Target, a putative restriction endonuclease domain-containing protein from Cyanophyceae: MTALTGKYTLSQYFEQEIQSQTRHEYLDGKIIAMTGGTPTHNRIISNLLVALYTGLKNQPYAVFVTDQRLWIPERQIATYPDIMVMPEPLTYQEGRKDTLINPVLIAEVLSASTANYDREEKFAAYRTIATFQEYLLISQEKCYIEHFQKEGERWLFTAYESDRIIHLNSLGIQIVIADVYHKIIFENN

Starting design, a 66-residue minibinder: MDYRIEAFEDADDPYTLIIFVYDAETGELVLALRVNFHVPADKFRDAEYVFDPDTKTVTIYFDFKN

This is the structural model for those sequences.
């Protein structure tokens, strides 16, 4: 039985993905190749990893960057967020040991090429995850971070345009924005 | 110190919110923001806005149910 043109099953995706040298997202039947980040993108991820890991090292949370697959069953999406914080013990997609389902925090480093509609669809998918409490959108073009934080049935949005402290209340830690942008030189220089 | 906050959807970009913060006593414009969000700006129409003058931060409380 040949799969329909342009639509793959989840099993076909995982079979292909475990053999692949490069990462792909699964978007409800479509398989989309991921591109690598710029040096600035990757350095921001490294800075944020250090801040999160250091702040969380004595708490039951694990921090993952770039290569950890997330499954979102409500939207039939498999994706690789730039940074995720997961509660310990880890919760896996049924039948797998390489795919997680329950992030508390997701952070993404924005690219100039990503359309707002595509980012909106991603955030909507993340909001279907019951554990999801914190969302960070980090500019690589200027000192600018958007923070969405779940508060009951509502969300708290804060935009940070300068060096300040972000309180990740669901995790009980703080992030210093200057640390996130440490040694980052913006492209307009 | 009291502040008055006005927020407007951008007529030409459904994902952009324009926020003005005024000193309620003098009417002076204290902060002007033009923010492109990753949600449609109309989700903020009935939002609660809180200004922190020490950090120059506008915090928005909103609901995705509509």
């Amino acid at each position: 039985m040949t799969a329909l043109t342009g639509k793959y099953t989840l099993s076909q995706y995982f079979e292909q993905e475990i053999q692949s040298q490069t990462r792909h997202e699964y978007l409800d039947g479509k398989i989309i190749a991921m591109t690598g980040g710029t040096p600035t993108h990757n350095r921001i991820i490294s800075n944020l990893l250090v801040a999160l890991y250091t702040g969380l090292k004595n708490q039951p949370y694990a921090v993952f960057v770039t290569d950890q697959r997330l499954w979102i069953p409500e939207r039939q999406i498999a994706t690789y967020p730039d940074i995720m914080v997961m509660p310990e013990p880890l919760t896996y997609q049924e039948g797998r040991k390489d795919t997680l389902i329950n992030p508390v925090l997701i952070a993404e480093v924005l690219s100039a090429s990503t359309a707002n509609y595509d980012r909106e669809e991603k955030f909507a998918a993340y909001r279907t995850i019951a554990t999801f409490q914190e969302y960070l959108l980090i500019s690589q073009e200027k000192c600018y971070i958007e923070h969405f934080q779940k508060e009951g049935e509502r969300w708290l949005f804060t935009a940070y345009e300068s060096d300040r402290i972000i309180h990740l209340n669901s995790l009980g830690i703080q992030i210093v924005i200057a640390d996130v942008y440490h040694k980052i030189i913006f492209e307009n220089n | 110190m009291d502040y008055r906050i006005e927020a407007f959807e951008d007529a030409d970009d459904p994902y952009t919110l324009i926020i003005f913060v005024y000193d309620a006593e003098t009417g002076e414009l204290v902060l002007a923001l033009r923010v492109n969000f990753h949600v449609p700006a109309d989700k903020f129409r009935d939002a609660e806005y809180v200004f922190d003058p020490d950090t120059k931060t506008v915090t928005i409380y909103f609901d995705f149910k509509n």

The site on the target included a helical stretch from Asn116 to Arg127, strand residues such as Leu137, Glu146, Phe148 and the run from Arg154 to Tyr160, and loop residues including Tyr144, Glu161 and Arg164. All structures and binding outcomes here were computed, and none was measured in the lab. The starting design, which served as the first working design, could not be placed reliably on the target.

Step 1 was V35I, which seemed to do nothing for predicted binding. The swap added one carbon to a branched hydrophobic side chain in the binder's third strand. The binder still had no definite position on the target, and Val35 stayed.

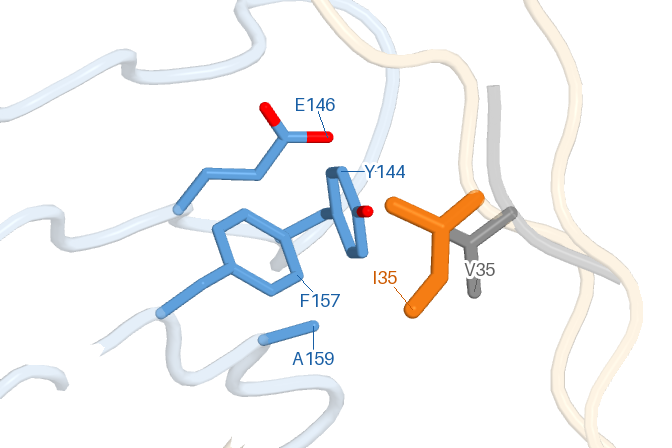
V35I near target Tyr144, Glu146, Phe157 and Ala159, with the old side chain in gray, the new one in orange and target residues in blue. Here and below, any dashes link polar atoms that lie close in one sampled model; some don't hold up in repeat predictions, and the text doesn't count them.

In step 2, the binder bearing Y15M and F64H was predicted to stick less well than the working design. A loop tyrosine became flexible methionine, and a fifth-strand phenylalanine became the more polar histidine. There were no reliable contacts to explain the decline, and both swaps were dropped.

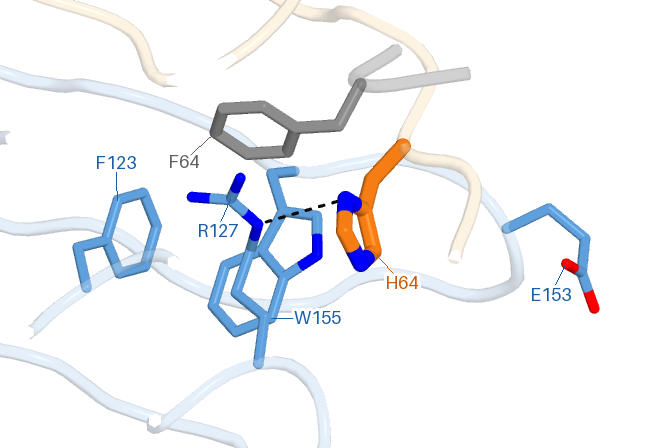
F64H with target Phe123, Arg127, Glu153 and Trp155.

Swapping in F62Q and F64D at step 3 left a weaker predicted binder. Two aromatic rings in the fifth strand gave way to an amide and an acid. Losing hydrophobic surface may have mattered, but no settled complex was available to show it. Neither swap was kept.

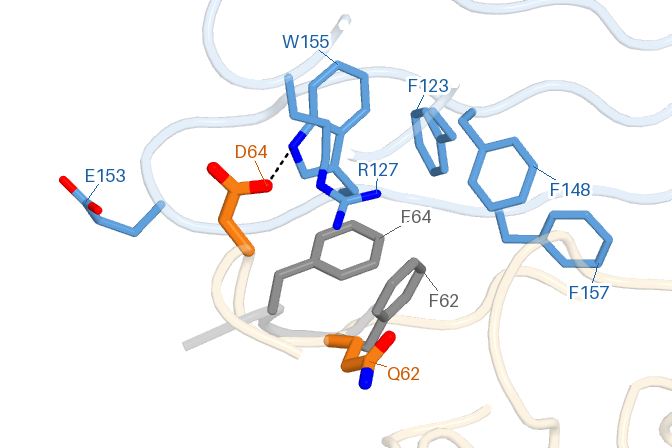
F64D and F62Q with target Phe123, Arg127, Phe148, Trp155 and Phe157.

Step 4, F64L, seemed to make little difference to modelled binding. Leucine kept this fifth-strand position hydrophobic without the ring, but the binder's placement remained uncertain and Phe64 was retained.

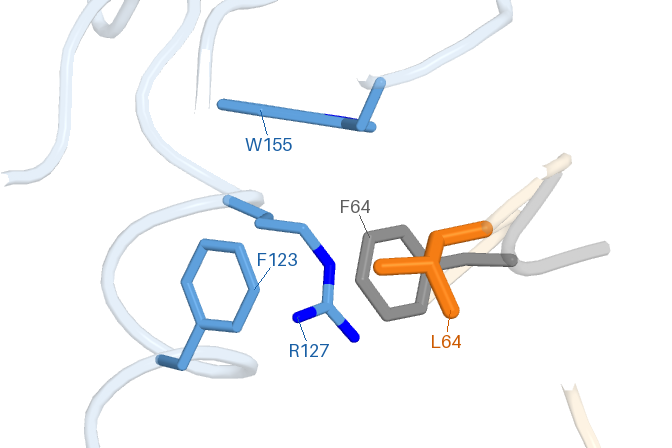
F64L beside target Phe123, Arg127 and Trp155.

The step 5 binder, bearing P40Y, T57H, F62Q and F64I, was expected to hold the target more weakly than the working design. It gained rings at loop position 40 and strand position 57 and lost them at 62 and 64. It did not dock convincingly, no single swap could be blamed, and the set was discarded.

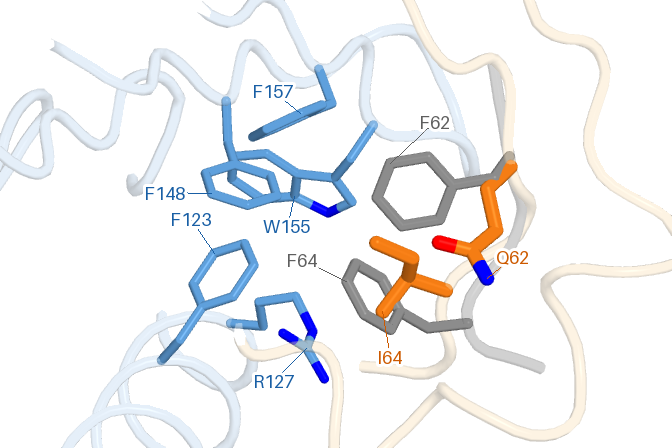
F64I and F62Q near target Phe123, Arg127, Phe148, Trp155 and Phe157.

Step 6 swapped in V35I, E48I, I60V and F62S, and predicted binding weakened. These removed a charge from the binder's fourth strand and shrank two hydrophobic side chains in the fifth. V35I alone had been neutral, which pointed toward the other swaps, although no dependable contacts supported that inference. None was adopted.

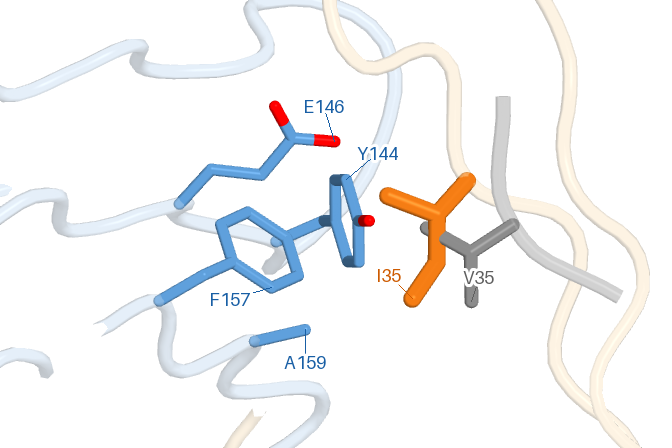
V35I with target Tyr144, Glu146, Phe157 and Ala159.

In step 7, V35A with F64Y seemed to hurt predicted binding. One swap trimmed a third-strand side chain to a methyl group, and the other added a hydroxyl to the ring at 64. The complex was again too uncertain to supply a reason, and the starting design remained in place.

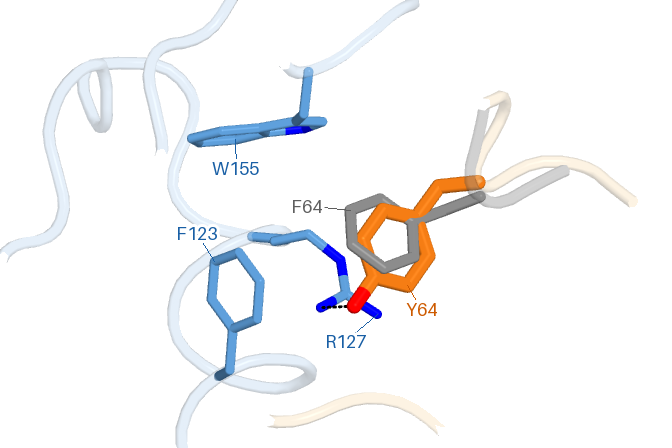
F64Y next to target Phe123, Arg127 and Trp155.

At step 8, the binder bearing F62L was predicted to stick far better than the working design. It now took up a definite position, with Leu62 in its fifth strand resting against target Phe148 and hydrogen bonding to target Trp155, backbone to backbone. That suggested pairing between the two proteins' strands, supported by hydrophobic contact. Leucine may have fitted more easily in this sequence, though the backbone bond itself required no particular side chain. This variant became the working design.

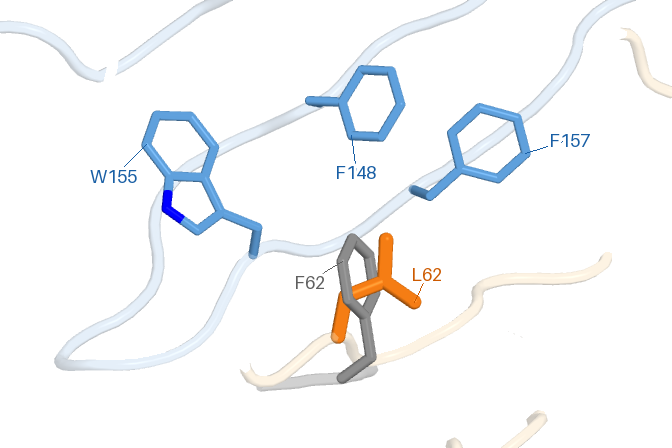
F62L among target Phe148, Trp155 and Phe157.

Swapping in H38K and V58Q at step 9 left a far weaker predicted binder, which no longer settled on the target. The binder's loop residue His38 had lain against target Arg119 and Leu137 and hydrogen bonded to Glu146, while fifth-strand Val58 had only grazed target Phe157 and Thr158. Lysine might have been unwelcome beside Arg119, or glutamine might have disturbed the strand. The two effects could not be separated, and both swaps were rejected.

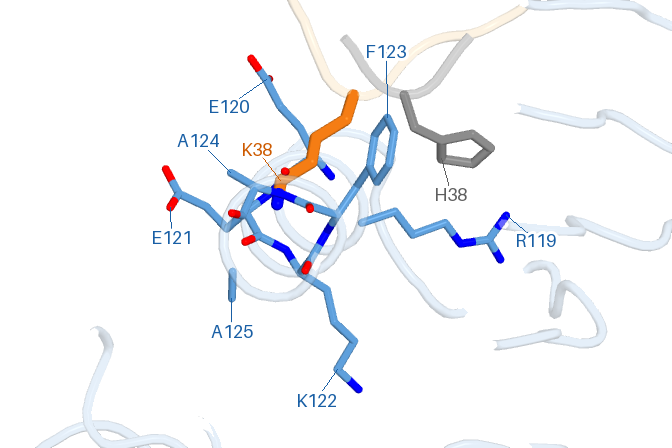
H38K, laid onto the earlier design's pose, with target residues Arg119 through Ala125.

Step 10, Y15R, seemed to leave predicted binding where it was. Like the tyrosine, arginine in this binder loop leaned on target Asn116, and it added a salt bridge to Glu120. Elsewhere, binder Asn36 lost a backbone hydrogen bond with target Glu146, perhaps offsetting the gain. Tyr15 stayed.

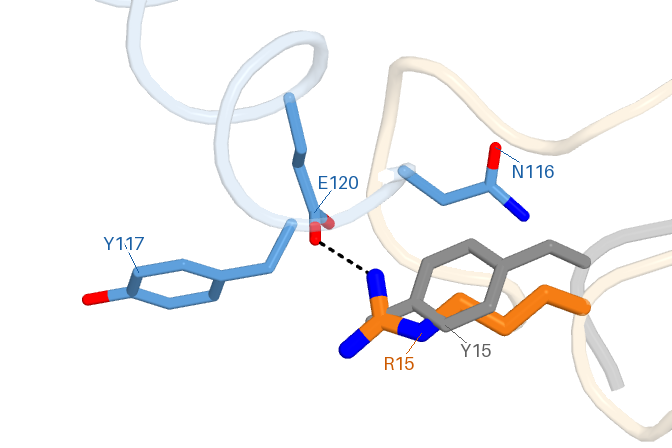
Y15R with target Asn116, Tyr117 and Glu120.

The step 11 binder, bearing F37M and T57I, was modelled as sticking better than the working design. In the binder's loop, Phe37 had brushed target Asn116 and Glu146, whereas Met37 made no consistent contact. In the fifth strand, Thr57's hydrogen bond to target Arg164 gave way to Ile57 lying against that residue, plausibly along its hydrocarbon portion. These contacts did not clearly explain the gain or assign it to either swap. Both were carried forward.

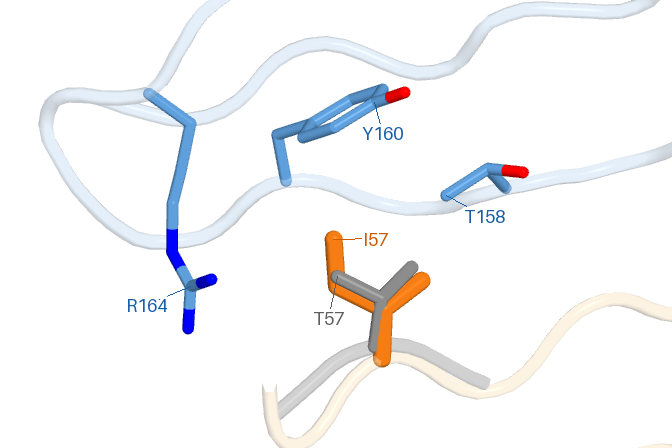
T57I near target Thr158, Tyr160 and Arg164.

Swapping in V58S at step 12 made a far weaker predicted binder, with no dependable placement. Val58 had made only glancing contact with target Phe157 and Thr158, so lost contact was an unlikely explanation. Valine favors strands and buries well, and it probably supported the binder's own fold. That would also fit the decline when glutamine was tried here. Val58 was kept.

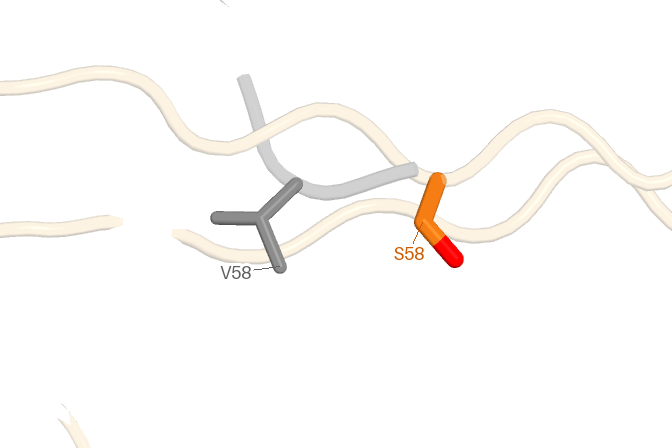
V58S laid onto the earlier design's pose, with no target residue close enough to be drawn.

In step 13, P40R with Y61W seemed to help predicted binding. The binder's loop residue Pro40 had simply rested on target Glu120, whereas Arg40 formed a salt bridge and a backbone hydrogen bond with it. In the fifth strand, Trp61 kept tyrosine's contacts with target Arg154 and Leu156, and its larger ring also reached Glu151. Binder Met37, Lys43 and Ile57 gained contact with target Phe157, Glu120 and Tyr160, respectively. Charge pairing and broader ring coverage could each have contributed, and both swaps entered the working design.

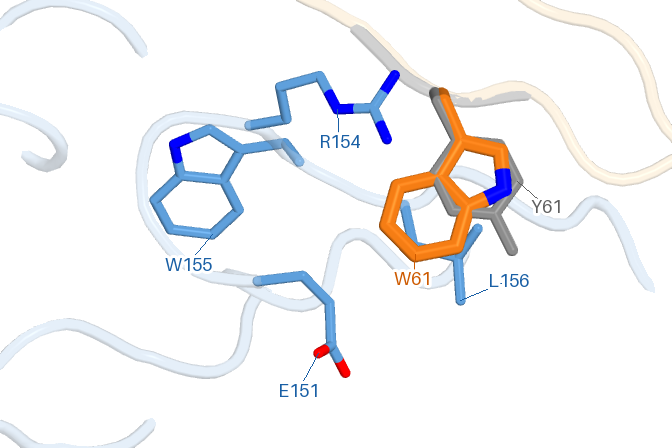
Y61W with target Glu151, Arg154, Trp155 and Leu156.

At step 14, the binder bearing N36P was predicted to stick less well than the working design. At the end of the binder's third strand, Asn36 had lightly touched target Asn116 and Glu146, and proline lightly touched Tyr144 and Glu146. Binder Phe44 gained contact with target Phe157, but Lys43 came away from target Glu120 and Asp63 from target Arg154. Proline's rigid backbone may have shifted the binder unfavorably in this sequence. The swap was not kept.

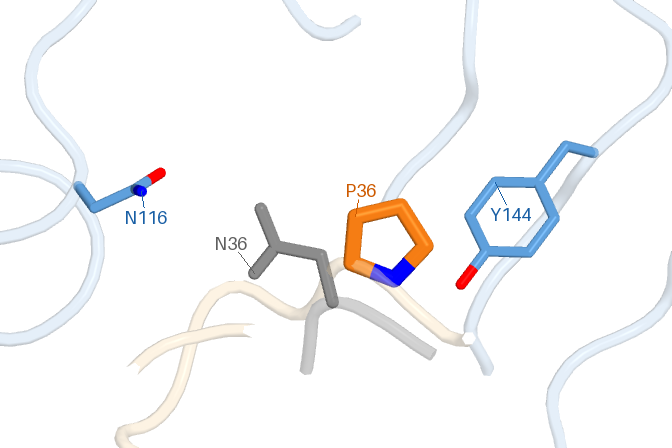
N36P beside target Asn116 and Tyr144.

Swapping in Y15F and V39M at step 15 left an about equally good predicted binder. Both positions lay in binder loops. Phe15 kept contact with target Asn116 and Glu120 and added Tyr117, but lacked the hydroxyl for the hydrogen bond that Tyr15 now made to Glu120. Met39 extended beyond valine's partner, target Phe123, to Glu120 and Phe148. Binder His38 also gained a backbone-to-backbone bond with target Glu120, and Arg40 met target Tyr117. The wider contact brought no net benefit, so the working design stood.

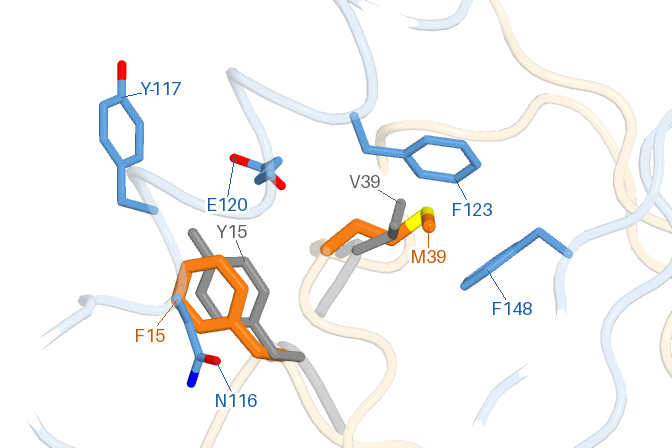
Y15F and V39M with target Asn116, Tyr117, Glu120, Phe123 and Phe148.

Step 16 combined L33K, N36P, H38S and L62F, and seemed to help predicted binding. In the binder's third strand, Lys33 turned leucine's faint contact with target Glu161 into a salt bridge, and Pro36 sat against target Tyr144 with a backbone hydrogen bond. The smaller Ser38 gave up histidine's contacts with target Leu110 and Arg119, kept Leu137 and the hydrogen bond to Glu146, and added a backbone bond with Glu146. Phe62 retained leucine's contacts with target Phe148 and Trp155, including the backbone pairing, but lost Phe157. Binder Met37 and Val39 reached target Phe148, and Asp46 gained a backbone hydrogen bond with target Arg154, while Ile57 left target Arg164.

All four swaps were carried forward, with none individually credited. Pro36 alone had lowered predicted binding, and replacing Phe62 had earlier raised it greatly, so the value of both residues apparently depended on the surrounding sequence.

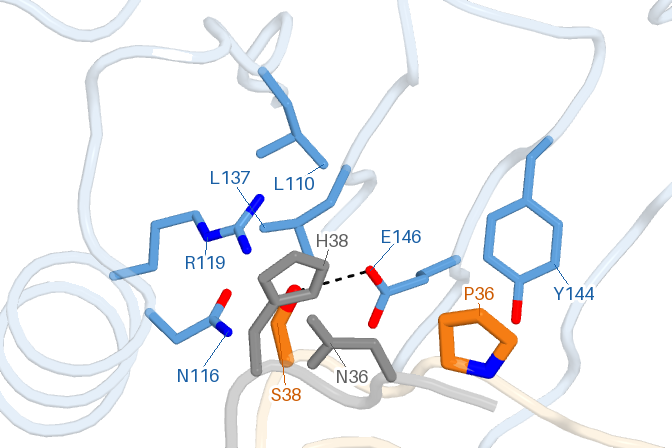
H38S and N36P with target Leu110, Asn116, Arg119, Leu137, Tyr144 and Glu146.

In step 17, the binder bearing K43D, I57T, V58I and I60E was predicted to stick far worse than the working design, and its placement became unreliable. Aspartate put a negative charge where the binder's loop residue Lys43 had met target Glu120. In the fifth strand, glutamate replaced Ile60, which had lain against target Phe157 and paired with its backbone. Threonine reduced the hydrophobic surface facing target Tyr160, and isoleucine enlarged the sensitive position 58. The new acids were plausible causes, but neither was tested alone. The set was dropped.

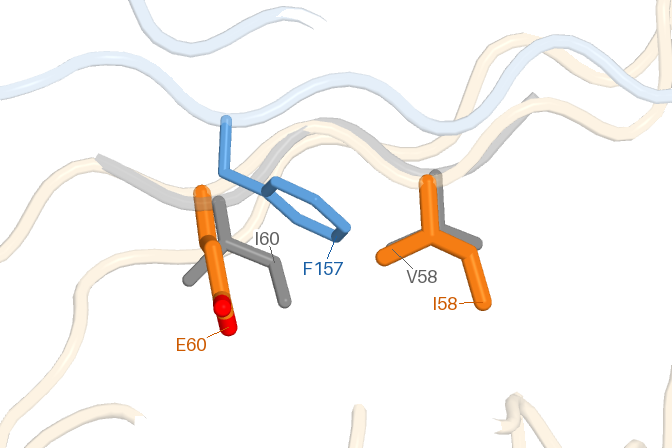
I60E and V58I beside target Phe157.

The best design overall came from step 16, with a confidently modelled interface and far better predicted binding than the start. It carried L33K, N36P, F37M, H38S, P40R, T57I and Y61W, with position 62 back to phenylalanine.

Its sequence was: MDYRIEAFEDADDPYTLIIFVYDAETGELVLAKRVPMSVRADKFRDAEYVFDPDTKIVTIWFDFKN

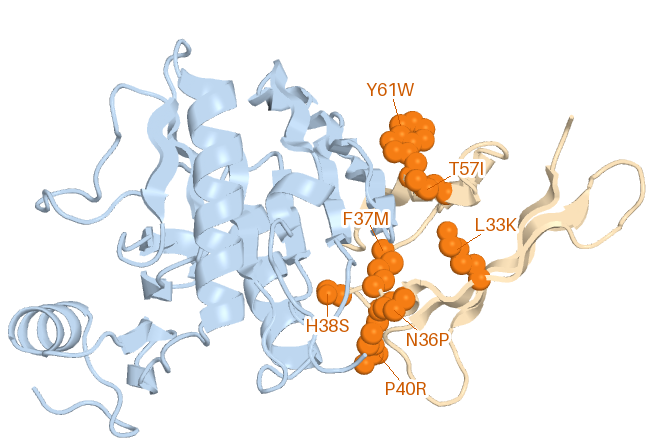
The whole final complex, with the target in pale blue, the binder in pale orange and side chains that differ from the start as orange spheres.

The predictions favored a binder whose fifth strand paired with the target's, through backbone bonds from binder positions 60 and 62 to target Phe157 and Trp155. Hydrophobic side chains surrounded that pairing: Ile60, Val35 and Met37 against target Phe157, leucine or phenylalanine at 62 against Phe148 depending on context, Val39 against Phe123 and Phe148, and Phe64 against Phe123, Arg127 and Trp155. A large aromatic at 61 covered target Arg154 and Leu156, and Ile57 met Tyr160.

Around this center, the favored design matched the target's charges and hydrogen-bonding groups. Binder Lys33 paired with target Glu161, binder Glu48 and Asp63 with target Arg154, and binder Tyr15, Arg40 and Lys43 gathered at target Glu120. Position 38 offered a hydrogen bond to target Glu146, from serine or histidine. Many of these preferences rested on grouped swaps or modelled contacts alone.

The clearest thing to avoid was a polar replacement for Val58, despite its slight contact with the target. Acids at 43 and 60 and polar residues at 62 and 64 appeared only in grouped swaps with weaker predicted binding, and proline at 36 was favored only alongside other changes.